Mutating a minibinder against a DUF35 domain-containing protein

The target is a DUF35 domain-containing protein, with the sequence: MVIERGRPWWQGTEAGDLDEYLRAFSHGQVCAAVHARCEGCDGSVFGVSVDADNGYAERRCVRCGATHVMLDSAEAAGDADVGEAACPCGGEEFEVAVGFAERVDGELGWVFVGLRCTADGVLGIYLDWKIDYLPSRQLLELV

The starting binder is: RIYYNSPNNFMRRLKAESVEEFKEYAKERGGEVIEYKSKNYDIYAARIKEGSRDWVAFAIDRNGKVTAYMVREEKFEEYLAYFLDN

Co-folded model of the target and the binder:
Amino acid sequence: MVIERGRPWWQGTEAGDLDEYLRAFSHGQVCAAVHARCEGCDGSVFGVSVDADNGYAERRCVRCGATHVMLDSAEAAGDADVGEAACPCGGEEFEVAVGFAERVDGELGWVFVGLRCTADGVLGIYLDWKIDYLPSRQLLELV
Amino acid sequence: RIYYNSPNNFMRRLKAESVEEFKEYAKERGGEVIEYKSKNYDIYAARIKEGSRDWVAFAIDRNGKVTAYMVREEKFEEYLAYFLDN
């Protein structure tokens, strides 16, 4: 696993580099990362669309086109002003992992949607938000 | 839930597919378009308002193929430097 901290952004050479990036971005608060896989075709590369103001995130498998609304964001879909993520290099296809930080009671407290551009390896967080309800651990299965 | 949009390394794609479409998009959102010259392509940028936030919109013209994006305003210098250097 190799992560380069070049200007201006971090870059990784493989999907697993997202785990290290998520831990670093969260200052060690991320305790687990779950990588997205397409339920239909088992693909691991996605286009990603979000509304950062309303907390909506969805991924679209580049192999088969199937879409999946991520985590608990489906309830924002009706009001979402959705925009597609793009890497500074112009790439729009990403490997995706969600980092999870836990609260003191063992429930999930924060989620971080991490992307690695498949064209140039740039790593980044596109979206993150607080989880303050109970139960919350089912989110681990909704990446 | 409380949603925080941390500055990130990725841009939001805009639908404009020409410089003229980009300029119209920016003007509708209060932006004045500034042109920057790069070794490899033309860059157009404008500070705009979209939703409840301030953004910077870019259009990059790569030999007639135009792609447009927006980023959070605080990332303007970082992304402009990237485009100018590449």

All structures and binding effects described here are predicted, not measured.

1. What does S52K, in a binder loop, do to binding? It is predicted to be neutral, so the starting design remains the current lead. Ser52 only grazes target Asp53, and lysine merely brushes Asp53 and Asn54, forming no salt bridge despite its positive charge.

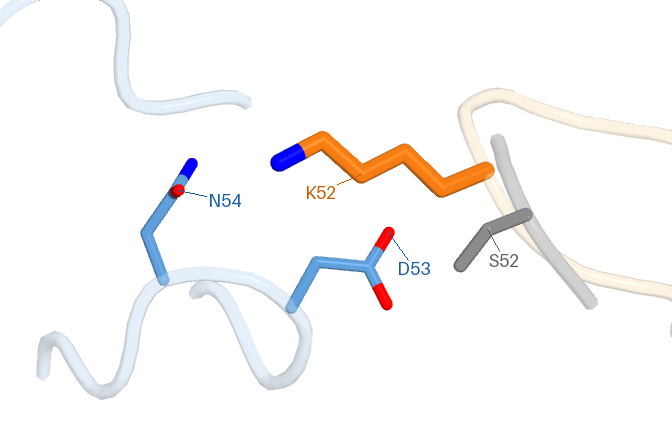
S52K beside target Asp53 and Asn54, with the old side chain gray, the new one orange and target residues blue. Only one of the repeated predictions is pictured each time, with dashes for its possible hydrogen bonds; a bond that most other predictions lack is treated as absent in the text.

2. How does Y79W, in the binder's second helix, fare? Predicted affinity is lower, and the mutation is dropped. Tyr79 rests against target Trp9 and Pro88. The larger ring may fit awkwardly in this sequence context, but the variant cannot be placed reliably enough to tell.

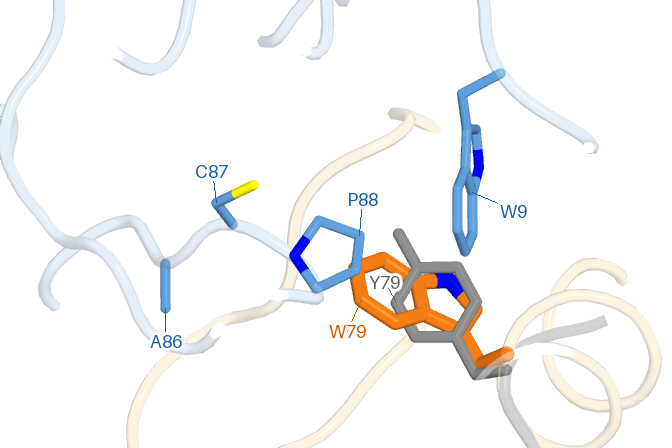
Y79W with target Trp9, Ala86, Cys87 and Pro88.

3. What follows from E50K, a charge reversal in the binder's third strand? The variant is a better predicted binder and becomes the current lead. Glu50 sits near the similarly negative target Asp81, whereas lysine forms a salt bridge with it, probably turning repulsion into attraction. Binder Phe83 also gains contact with target Pro88.

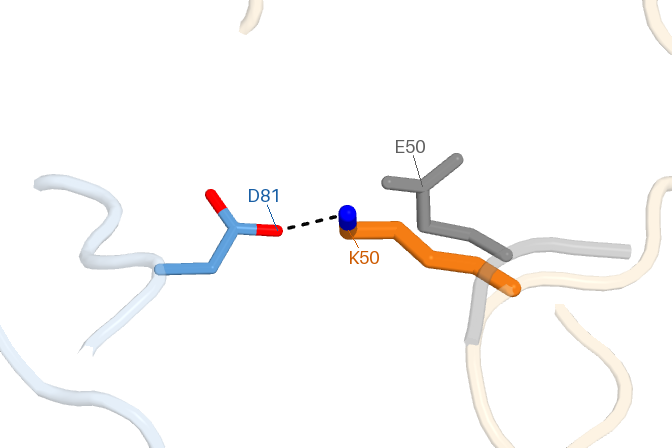
E50K with target Asp81.

4. What is the effect of I2H, in the binder's N-terminal loop? It is strongly disfavored by the calculation and is not kept. Ile2 shares a backbone hydrogen bond with target Lys130. Histidine could in principle do the same, but the modelled complex is too uncertain for contacts to explain the loss.

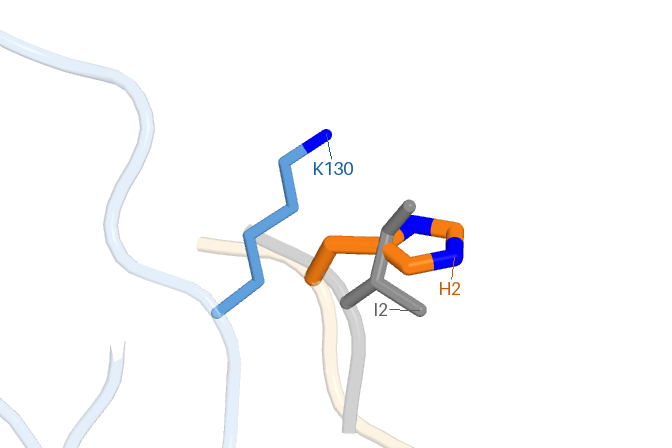
I2H with target Lys130.

5. What happens when the loop mutation Y3P joins E78L and Y82K in the second helix? Predicted affinity is about the same, and the current lead stays. Pro3 gives up tyrosine's hydrogen bond to target Gly55 and its contact with Trp129, lying along target residues 53 to 55. Leu78 touches target Trp9 without glutamate's hydrogen bond, while Lys82 still reaches Trp9 and Pro88. New hydrogen bonds from binder Arg1 may offset the losses.

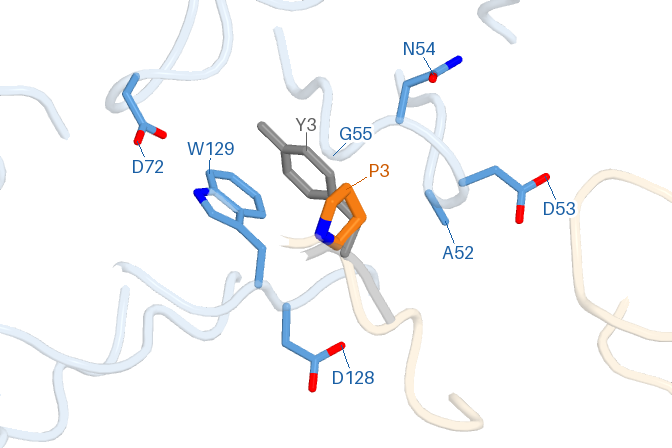
Y3P with target residues including Asp53, Asn54, Gly55 and Trp129.

6. How do R1M at the N-terminus and the helix mutations E78Y and Y82F perform together? This variant is expected to be a weaker binder and is set aside. Met1 loses arginine's salt bridge to target Asp72, and Tyr78 hardly meets target Trp9, though Phe82 preserves tyrosine's packing. The binder also shifts on the target, and no single mutation can be blamed.

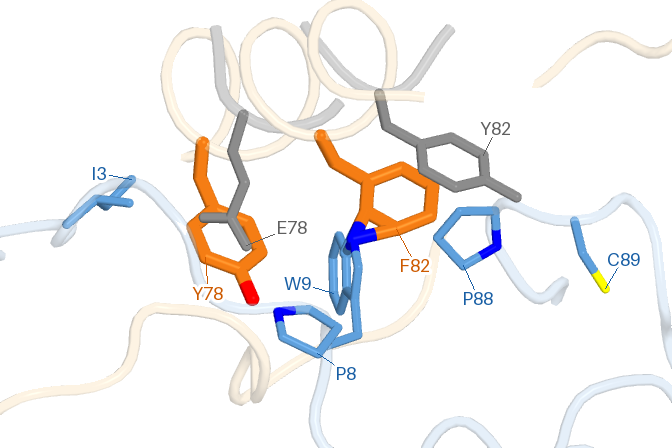
Y82F and E78Y near target Pro8, Trp9 and Pro88.

7. Does E78R alone, in the second helix, change anything? The calculation shows no clear preference, so Glu78 stays. Arginine loses the hydrogen bond to target Trp9 but still lies against it, which may be enough in this design.

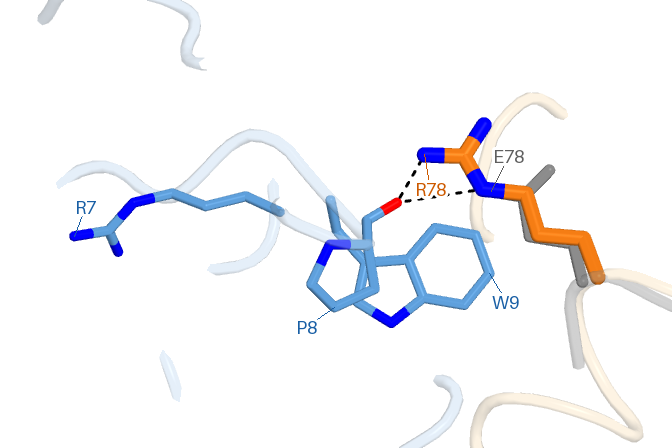
E78R with target Arg7, Pro8 and Trp9.

8. What does Y82A, one helical turn further along, do? It is predicted to be deleterious and is discarded. Tyr82 spans target Trp9 and Pro88, while alanine touches Pro8 and Trp9 but no longer Pro88. Binder Asn9 also loses its hydrogen bond to target Trp9. Since lysine spans the same pair as tyrosine in round 5, reach may matter more than an aromatic ring.

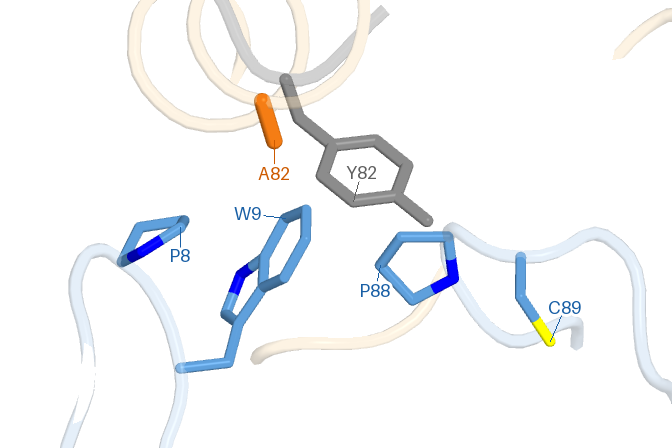
Y82A with target Pro8, Trp9, Pro88 and Cys89.

9. And Y82P, at the same position? Predicted affinity is far lower, so Tyr82 is retained. No dependable binding arrangement emerges. Proline lacks the backbone NH that a helix uses for hydrogen bonding, so it plausibly distorts the segment facing target Trp9 and Pro88.

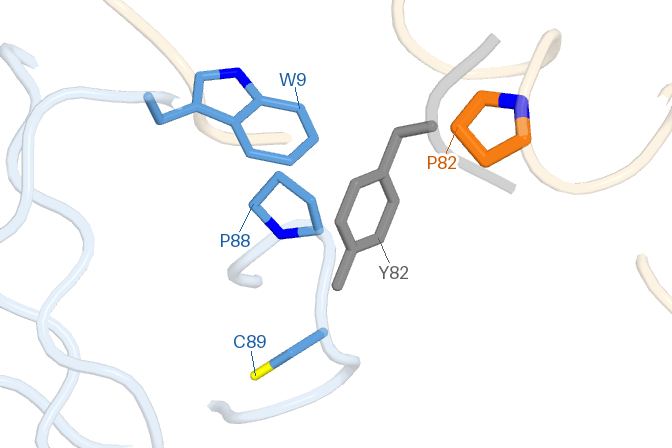
Y82P with target Trp9, Pro88 and Cys89.

10. How does the helix mutation E78M compare with the current lead? It is predicted to be neutral and is not adopted. Methionine trades the hydrogen bond to target Trp9 for nonpolar contact with both Pro8 and Trp9, apparently an even exchange.

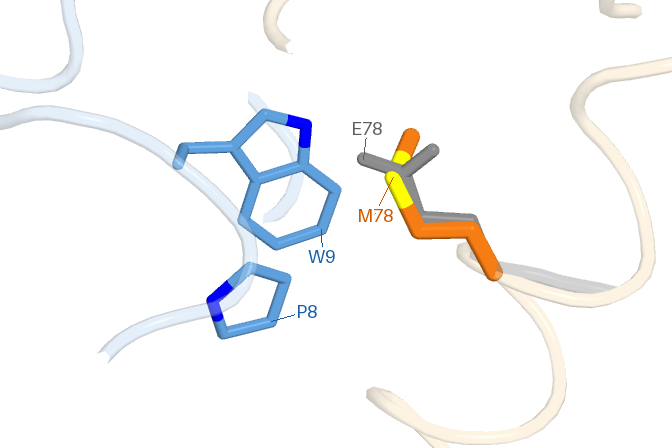
E78M with target Pro8 and Trp9.

11. What comes of N8S, in the loop before the binder's first strand? Predicted affinity is higher, and N8S joins E50K in the current lead. Like asparagine, serine sits against target Tyr126, but it adds a hydrogen bond to the backbone of target Ile125. Its short side chain seems to put a hydroxyl at a suitable distance. New contacts from the binder's first three residues may also help.

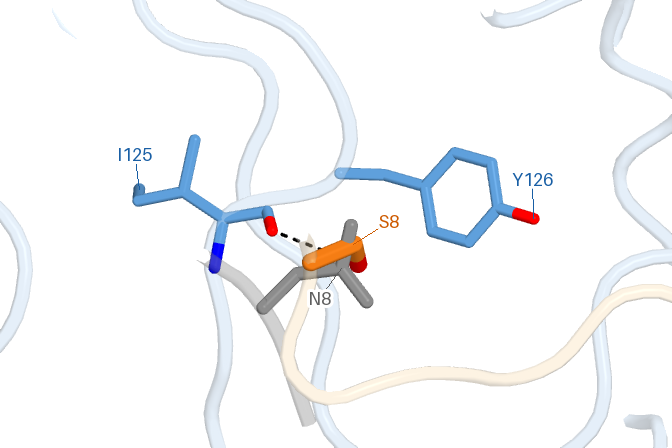
N8S with target Ile125 and Tyr126.

12. What is the result of S6E in that loop, combined with E78Q and Y79W in the second helix? Predicted affinity hardly moves, and none is carried forward. Position 6 exchanges a hydrogen bond to target Asp128 for contact with Phe25. Gln78 leans on target Pro8 and Trp9 without the old hydrogen bond, and Trp79 keeps Pro88 but not Trp9. Given round 2, the cost of Y79W appears to depend on the rest of the sequence.

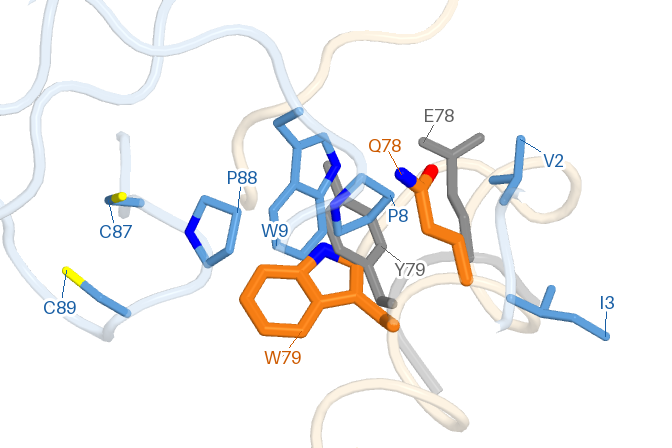
E78Q and Y79W near target Pro8, Trp9 and Pro88.

13. How does the binder respond to F10W in the loop, Y69Q in the fifth strand and Y79V in the second helix? It is a far poorer predicted binder, and the current lead stands. Phe10 occupies a largely hydrophobic pocket that includes target Phe94, Leu115, Val122 and Tyr126. Binder Tyr69 touches target Ala86, and binder Tyr79 touches target Trp9 and Pro88. Tryptophan may overfill the pocket, but the variant's placement is unreliable and the three effects cannot be separated.

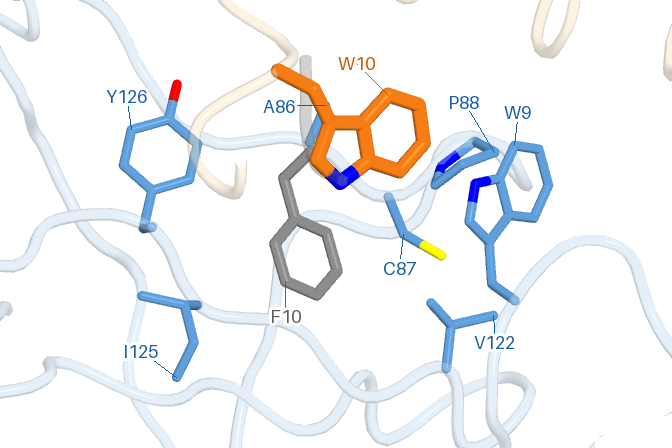
F10W laid onto the earlier design's pose, near target Ala86, Val122 and Tyr126.

14. What about I2D in the loop, M11W in the first strand and R53H in the fourth? The set is predicted to be strongly deleterious and is dropped. Asp2 gains a salt bridge to target Lys130, and His53, like arginine, only skims target Asp53. Trp11 keeps its backbone pairing with target Ala86 but loses methionine's packing there, along with a hydrogen bond to target Tyr126. Those losses may contribute, though the contacts do not clearly explain so large a fall.

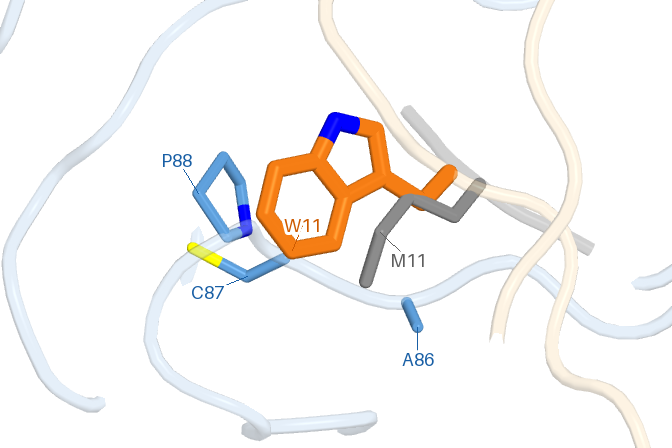
M11W with target Ala86, Cys87 and Pro88.

15. Where do the loop mutations I2H and F10I, with Y79L in the second helix, leave the design? They are favored by the calculation, and all three enter the current lead. His2 has no stable contact, giving up the backbone bond to target Lys130. Ile10 touches fewer residues than phenylalanine but keeps target Phe94, Gly124 and Tyr126 and adds Ala85. Leu79 still meets target Trp9 and Pro88. The smaller aliphatic side chains may fit more comfortably, but neither is tested alone, and I2H by itself is strongly disfavored in round 4.

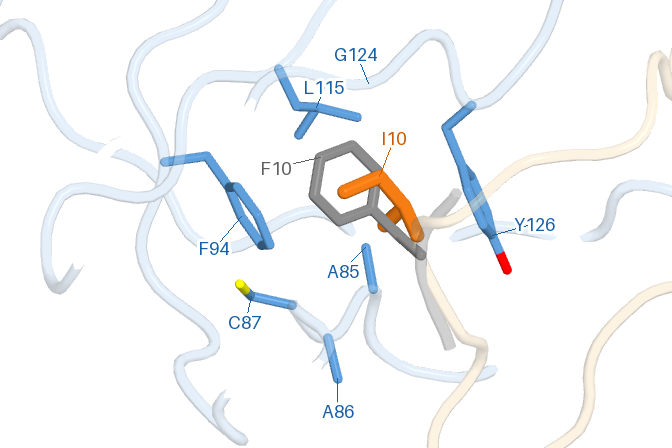
F10I with target residues including Ala85, Phe94, Gly124 and Tyr126.

16. What do N9P in the loop and E78R and F83Y in the second helix do together? The variant is expected to be a much weaker binder and is not kept. In the current lead, binder Asn9 hydrogen-bonds to the backbone of target Leu123, Glu78 bonds to target Trp9, and Phe83 just reaches target Pro88. Proline cannot reproduce asparagine's side-chain bond, but without a trustworthy model of the complex the cause stays open.

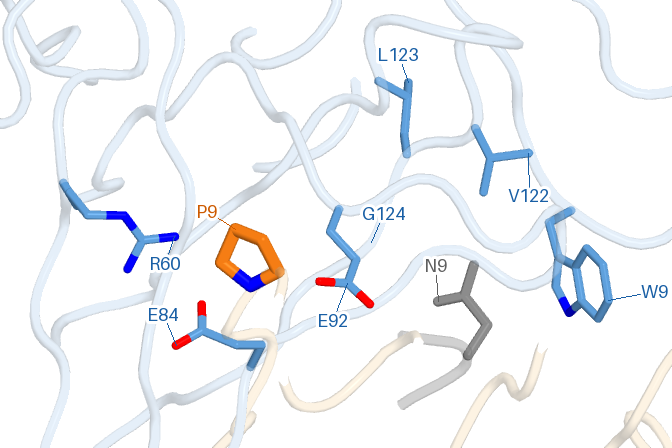
N9P laid onto the earlier design's pose, near target Trp9, Leu123 and Gly124.

17. How does E78R fare by itself on the current lead? Predicted affinity is far lower, so Glu78 remains. Glutamate packs against target Trp9 and hydrogen-bonds to it, while the arginine variant finds no convincing position on the target. The same mutation is neutral in round 7, suggesting that the changes adopted since make the design more dependent on this site. E78R could also account for round 16.

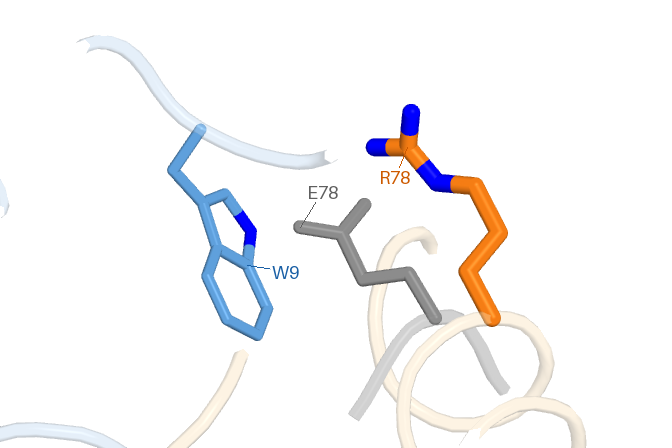
E78R laid onto the earlier design's pose, with target Trp9.

The best design overall comes from round 15 and carries I2H, N8S, F10I, E50K and Y79L. It is a far better predicted binder than the start, with a confidently modelled interface. Its sequence is: RHYYNSPSNIMRRLKAESVEEFKEYAKERGGEVIEYKSKNYDIYAARIKKGSRDWVAFAIDRNGKVTAYMVREEKFEELLAYFLDN

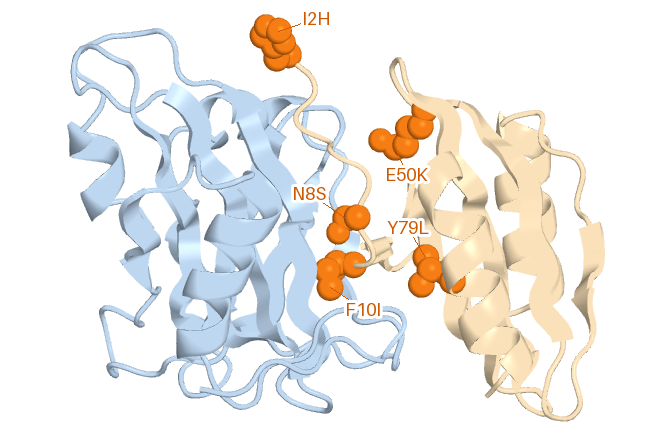
The final complex, with the target pale blue, the binder pale orange and side chains that differ from the start as orange spheres.

Near the target's acidic residues, the predictions favor positive side chains that can form salt bridges. Binder Lys50 pairs with target Asp53 and Asp81, Arg12 with target Asp81, and Arg13 with target Glu92. Binder Met11 and Arg13 also pair their backbones with target Ala86 and Glu84.

In the preceding loop, the favored design has small polar side chains: binder Ser6, Ser8 and Asn9 hydrogen-bond to target Asp128, Ile125 and Leu123, respectively. Binder position 10 appears to suit a medium-sized hydrophobic residue against target Phe94 and Tyr126. Around target Trp9 and Pro88, the predictions favor a binder helix offering glutamate at 78, leucine or tyrosine at 79, and a side chain at 82 long enough to touch both.

The calculations argue against a negative charge at binder position 50, alanine or proline at 82, and arginine at 78 in the final design. Tryptophan brings no predicted gain at 79 and is suspect at 10 and 11, where it appears only in combinations. Because a mutation's predicted effect can change as the sequence changes, tolerance in one design is worth rechecking in the next.